# Side-chain replacements in a minibinder for FlhC

The target is the flagellar transcriptional regulator FlhC from Enterobacterales.

Target sequence: MSEKSIVQEARDIQLAMELITLGARLQMLESETQLSRGRLIKLYKELRGSPPPKGMLPFSTDWFMTWEQNVHASMFCNAWQFLLKTGLCNGVDAVIKAYRLYLEQCPQAEEGPLLALTRAWTFTIGAVC

Starting binder: QKISIKEFERPEKLMERFFQILEKLAEKLGKNNEELRKKAEKVLKEHKKNWDEQKKKFLKRLQ

Co-folded model of the target and the binder:
């Protein structure tokens, strides 16, 4: 049986769409939604016009190699920890909200923001924050 | 290898502005909730302290 709940699937699709719009890679989409890999790839293509990039981002501490990278990571981590420690939100919702706060401060170049969403998310999983 | 004063100060300014954004959020959230306001202020004070320590460590590496 491919479908357990229409409401649950709709919520997963909405979450996946928001994450894809923010730049999430397949690695994050598979971790944070219950949608199949095939459905995530199809949704990604419909929203972005191309397949998702392949590969996974490492969980290393290389993110503070430059001062600018340190600052960008710190902005995200501080917003995320603030949301968690005050109890305003948690889970992937906290990641999304923290990342949106970061984006408001740091308009990105055409290539995208210096700190990509999936990399920021790895900081929350790898205990880097 | 070494960065200029401007290259250090521009990203530092972003972080200072970002803390101001979080402070405004804390004020807004604490308008009708004193315990939330105190919690948010405590969190931000701790985060600013940690940030100051990070800056010092980075500045030592530039020598």
């Amino acid at each position: 049986m491919s479908e357990k709940s229409i409401v649950q699937e709709a919520r997963d699709i909405q979450l996946a769409m928001e994450l894809i719009t923010l730049g999430a890679r397949l690695q994050m989409l598979e971790s944070e939604t219950q949608l199949s890999r095939g459905r995530l790839i199809k949704l990604y293509k419909e929203l972005r016009g191309s397949p998702p990039p392949k590969g996974m981002l490492p969980f290393s501490t290389d993110w503070f190699m430059t001062w600018e990278q340190n600052v960008h990571a710190s902005m995200f981590c501080n917003a995320w920890q603030f949301l968690l420690k005050t109890g305003l939100c948690n889970g992937v919702d906290a990641v999304i909200k923290a990342y949106r706060l970061y984006l408001e401060q740091c308009p990105q170049a055409e290539e995208g923001p210096l700190l990509a969403l999936t990399r920021a998310w790895t900081f929350t999983i790898g205990a880097v924050c | 290898q070494k960065i200029s004063i401007k290259e250090f100060e521009r990203p530092e300014k972003l972080m200072e502005r970002f803390f101001q954004i979080l402070e405004k959020l804390a004020e807004k959230l604490g308008k009708n909730n004193e315990e939330l306001r105190k919690k948010a202020e405590k969190v931000l004070k701790e985060h600013k302290k940690n940030w100051d320590e990070q800056k010092k460590k980075f500045l030592k590496r530039l020598q």

All structures and binding effects described here are computed predictions, not measurements.

Round 1. Ile21→Arg alters a residue in the binder's first helix that rests against target Gln105. The replacement is expected to help, and this variant becomes the working design. Arg21 forms a salt bridge with target Glu104, which suggests that a long, positive side chain exploits a charge that isoleucine cannot.

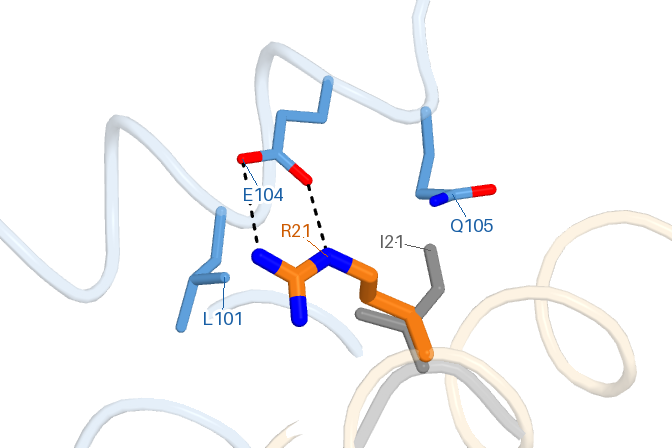
Ile21→Arg near target Leu101, Glu104 and Gln105, with the old side chain gray, the new one orange and target residues blue. Each close-up shows one of several predicted models, with close polar atoms joined by dashes; the text follows the consensus of the predictions, so the two can differ.

Round 2. Glu7→Leu/Leu14→Phe changes two first-helix residues, which respectively graze target Trp67 and lie against target Met75. The pair is expected to hurt badly and is dropped. Leu7 finds no lasting partner, Phe14 still meets Met75, and binder Ile3 loses Trp67. The added hydrophobic surface seems to buy nothing, though neither replacement can be blamed alone.

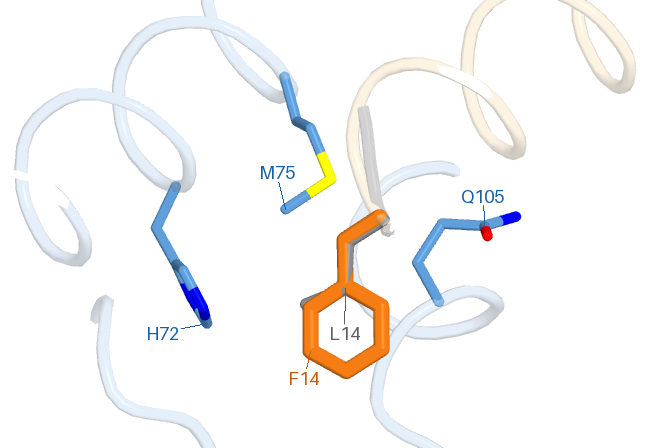
Leu14→Phe with target His72, Met75 and Gln105.

Round 3. In Leu25→Glu/Lys55→Arg, the original leucine touches target Phe82 from the first helix, and the lysine touches target Trp67 from the second. Together the replacements are expected to hurt, so the working design stands. Glu25 stays against Phe82, while Arg55 has no stable contact. Either a charge beside the aromatic ring or the lost Trp67 contact could be responsible.

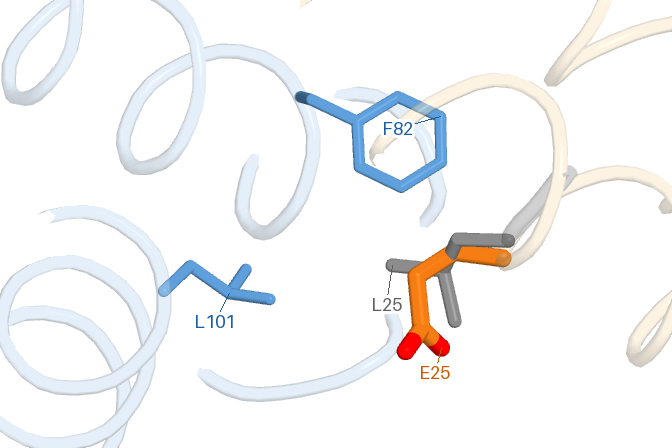
Leu25→Glu with target Phe82 and Leu101.

Round 4. Leu44→Glu replaces a second-helix residue that leans on target Phe82. This is expected to hurt severely and is not kept. Glu44 makes no sustained target contact, and binder Phe18 and His47 lose their links to target Leu101 and Lys85, respectively. A carboxylate probably disrupts the nonpolar cluster around Phe82.

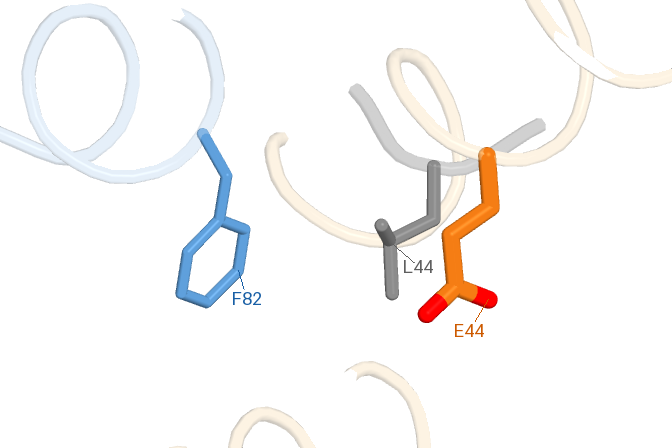
Leu44→Glu beside target Phe82.

Round 5. Binder Phe58, late in the second helix, sits against target Trp67. Phe58→Leu is expected to hurt, and phenylalanine stays. Leu58 still touches Trp67 and also reaches target Asn70, so lost contacts do not explain the result. A flat aromatic ring may simply fit the tryptophan better than a smaller, branched side chain.

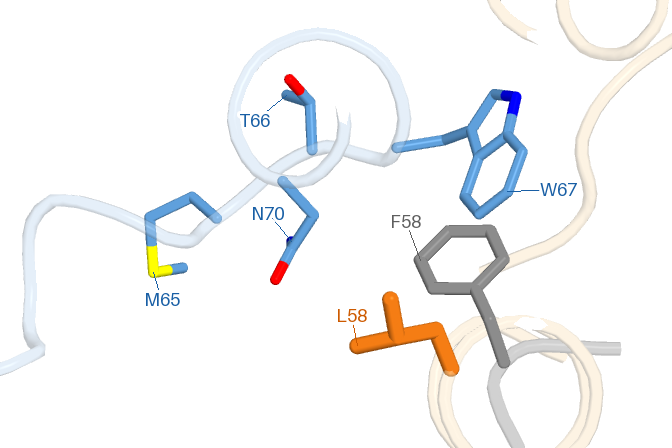
Phe58→Leu with target Met65, Thr66, Trp67 and Asn70.

Round 6. Glu46→Gln/Trp51→Asp involves two second-helix residues: the glutamate forms a salt bridge with target Lys85, and the tryptophan covers target Trp67, Val71 and Ser74. The combination is expected to hurt and is set aside. Gln46 loses the bridge, and Asp51 trades that broad coverage for a hydrogen bond to target Asn78. The new bond apparently cannot offset the combined losses.

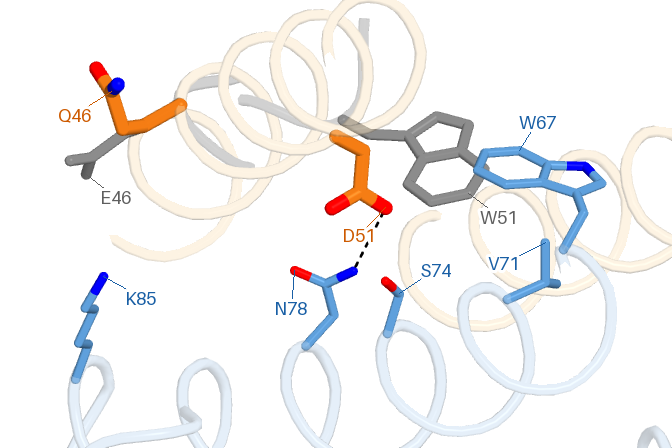
Glu46→Gln/Trp51→Asp with target Trp67, Val71, Ser74, Asn78 and Lys85.

Round 7. Arg21→Lys changes the binder's salt-bridge partner for target Glu104. It is expected to make little difference, and arginine is retained. Lys21 lies against Glu104 and preserves the bridge, implying that positive charge and reach matter more than the particular charged group.

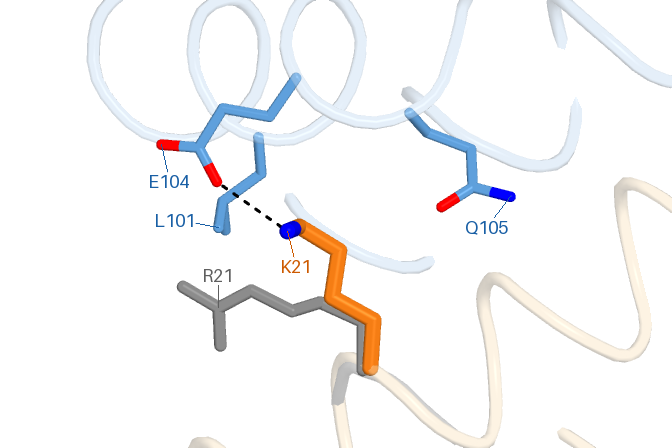
Arg21→Lys with target Leu101, Glu104 and Gln105.

Round 8. Ile3→Met affects the binder's N-terminal loop, where isoleucine touches target Trp67. Essentially no effect is expected, and the working design keeps Ile3. Methionine makes the same contact, so either nonpolar side chain seems adequate.

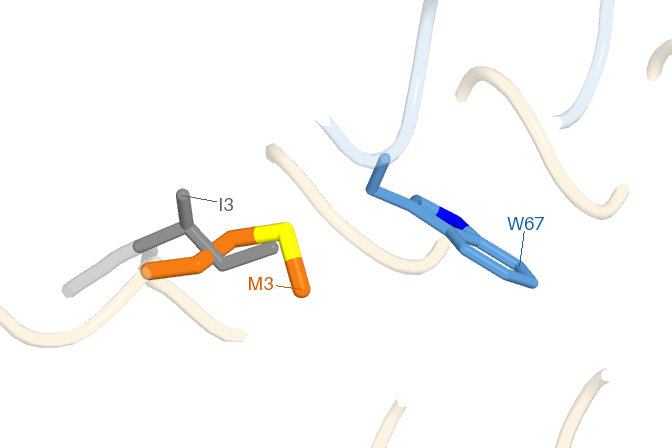
Ile3→Met beside target Trp67.

Round 9. Glu7→Asp/Leu36→Met alters two peripheral residues: the glutamate brushes target Trp67, and the leucine, in the second helix, brushes target Thr86 and Leu88. These replacements are expected to hurt and are discarded. Asp7 remains marginal, while Met36 settles against Thr86. The contacts offer no clear explanation.

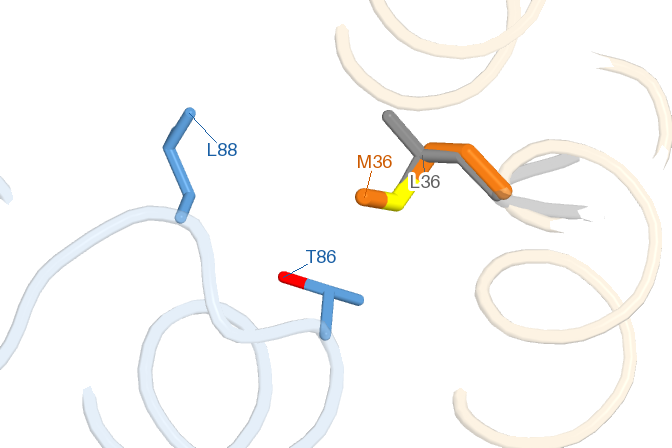
Leu36→Met with target Thr86 and Leu88.

Round 10. Phe18→Tyr/Lys55→Asp changes a first-helix ring nestled among target Met75, Ala79, Leu101 and Gln105, along with the lysine on target Trp67. The pair is expected to hurt greatly and goes no further. Tyr18 keeps its neighbors and adds hydrogen bonds to the Met75 and Ala79 backbone, but Asp55 hardly reaches Trp67, and binder Ile3 and Phe8 lose interactions there too. The hydroxyl may crowd the pocket, or the weaker hold on Trp67 may dominate.

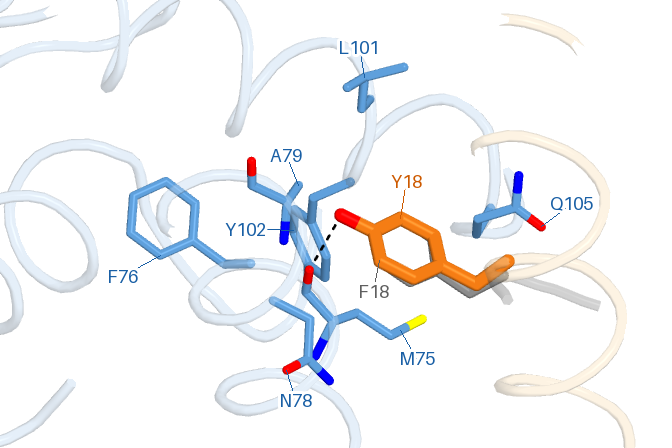
Phe18→Tyr among target Met75, Ala79, Leu101, Tyr102 and Gln105.

Round 11. Lys39→Glu reverses the charge of a second-helix residue resting on target Thr86. The reversal is expected to hurt, leaving the working design unchanged. Glu39 only skims target Lys85 and Thr86. The shorter side chain probably gives up packing without gaining a salt bridge to the nearby lysine.

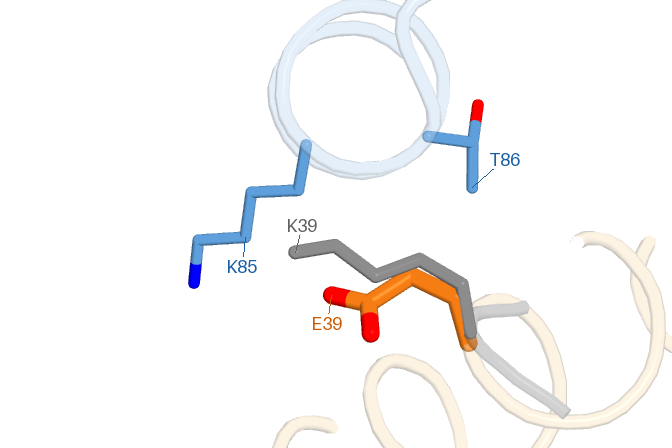
Lys39→Glu with target Lys85 and Thr86.

Round 12. Glu7→Phe/Pro11→Phe replaces the glutamate at the edge of target Trp67 and a first-helix proline seated against target Trp67, Glu68 and Val71. The two are expected to hurt substantially, and neither is adopted. Both new rings reach target Phe64, but binder Phe8 loses its backbone hydrogen bond to Trp67, and binder Phe18 loses target Leu101. The extra bulk plausibly shifts the helix.

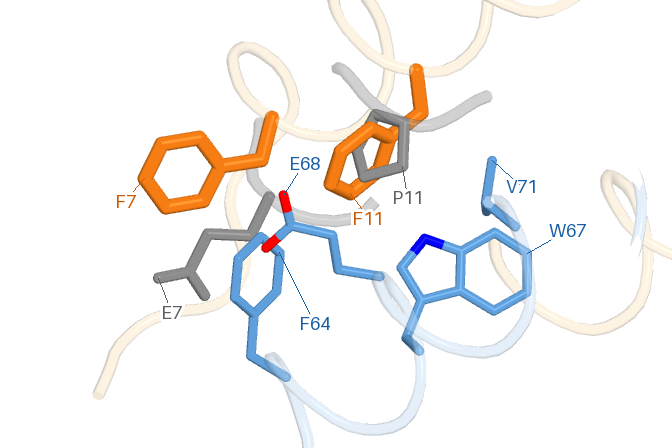
Glu7→Phe/Pro11→Phe with target Phe64, Trp67, Glu68 and Val71.

Round 13. Phe8→Val/Leu22→Thr shrinks two first-helix residues, which lie against target Trp67 and Ala79, respectively. This is expected to hurt markedly, so both originals remain. Val8 keeps the backbone hydrogen bond to Trp67 but loses the packing, and Thr22 touches target Phe82 instead of Ala79. Reduced nonpolar coverage may be the cause, and both β-branched residues also suit a helix less well.

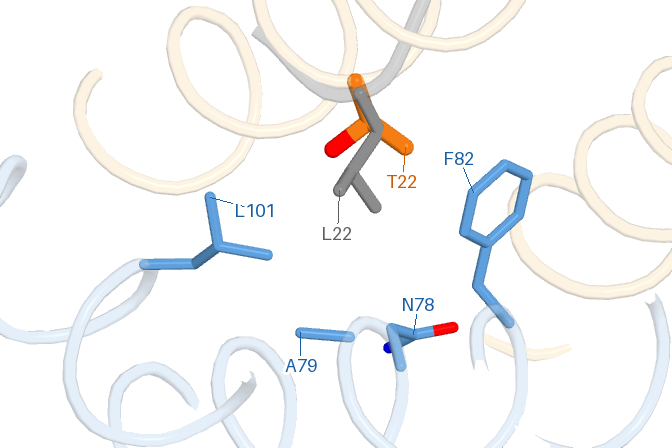
Leu22→Thr with target Asn78, Ala79, Phe82 and Leu101.

Round 14. Binder Arg17, in the first helix, makes only glancing contact with target Gln105. Arg17→His is expected to be roughly neutral and is not carried forward. Histidine is just as loosely engaged, suggesting that this position contributes little.

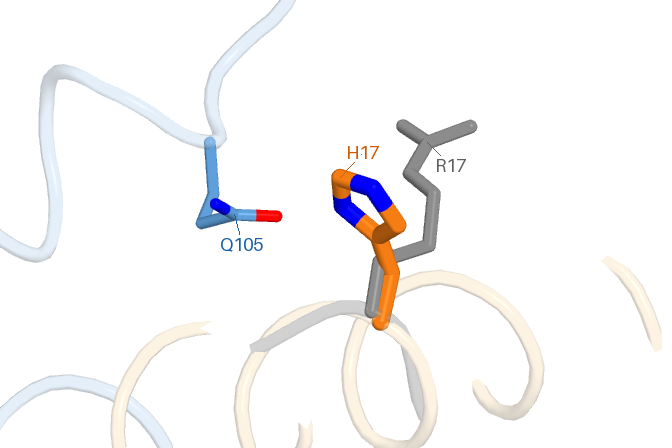
Arg17→His near target Gln105.

Round 15. Leu14→Gln/Trp51→Phe changes the leucine on target Met75 and the tryptophan over target Trp67, Val71 and Ser74. The pair is expected to help, and both replacements enter the working design. Gln14 keeps Met75 while hydrogen-bonding to target His72 and the Gln105 backbone. Phe51 retains Trp67 and Val71 but gives up Ser74. The amide probably satisfies nearby polar groups while the smaller ring preserves the main packing, although their contributions cannot be separated.

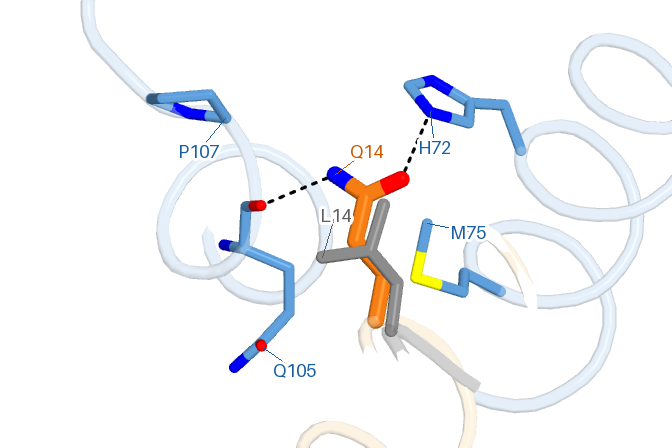
Leu14→Gln with target His72, Met75, Gln105 and Pro107.

Round 16. Leu44→Arg/Phe51→Arg puts positive charges in place of the binder residues that touch target Phe82 and target Trp67 and Val71, respectively. It is expected to hurt heavily and is rejected. Arg44 has no persistent target contact, and Arg51 keeps only Trp67. As in round 4, charge seems ill suited to nonpolar surroundings, though here either replacement could be at fault.

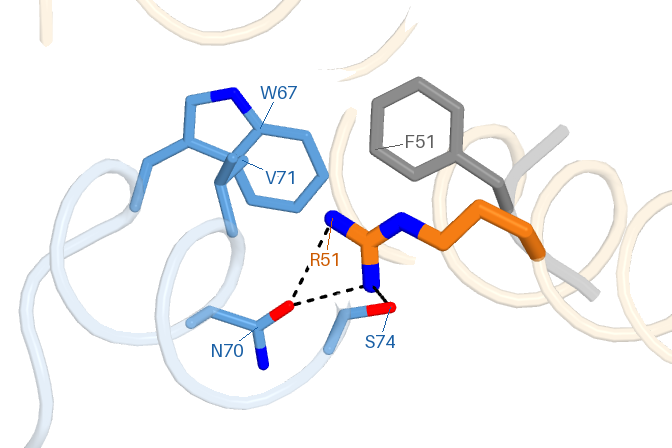
Phe51→Arg with target Trp67, Asn70, Val71 and Ser74.

The best design overall comes from round 15 and carries Leu14→Gln/Ile21→Arg/Trp51→Phe. It is expected to bind far better than the starting binder, and its interface is predicted with confidence.

Final binder: QKISIKEFERPEKQMERFFQRLEKLAEKLGKNNEELRKKAEKVLKEHKKNFDEQKKKFLKRLQ

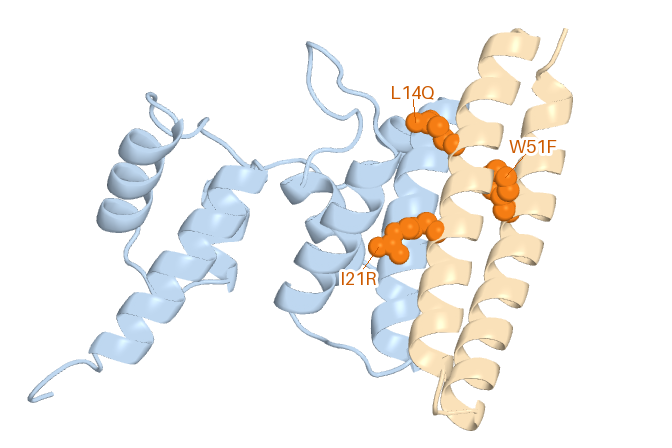
The final complex, with the target pale blue, the binder pale orange and side chains that differ from the start as orange spheres.

Against FlhC, the predictions favor nonpolar coverage of three patches. Target Trp67 and Val71 take aromatic rings at binder positions 8, 51 and 58, supported by a compact Pro11, isoleucine or methionine at 3, and Lys55. The pocket formed by target Met75, Ala79 and Leu101 holds binder Phe18. Target Phe82 is surrounded by aliphatic side chains at binder positions 25, 26, 29, 40, 43 and 44.

At the margins, the predictions favor polar groups with specific partners: arginine or lysine at binder position 21 for target Glu104 and, on the evidence of a paired replacement, glutamine at 14 for target His72 and Gln105. The clearest things to avoid are glutamate at binder position 44 or 39 and leucine at 58. Paired replacements also argue, less firmly, against charge at 25 or 51, added bulk at 11, 14 or 18, and smaller residues at 8 or 22.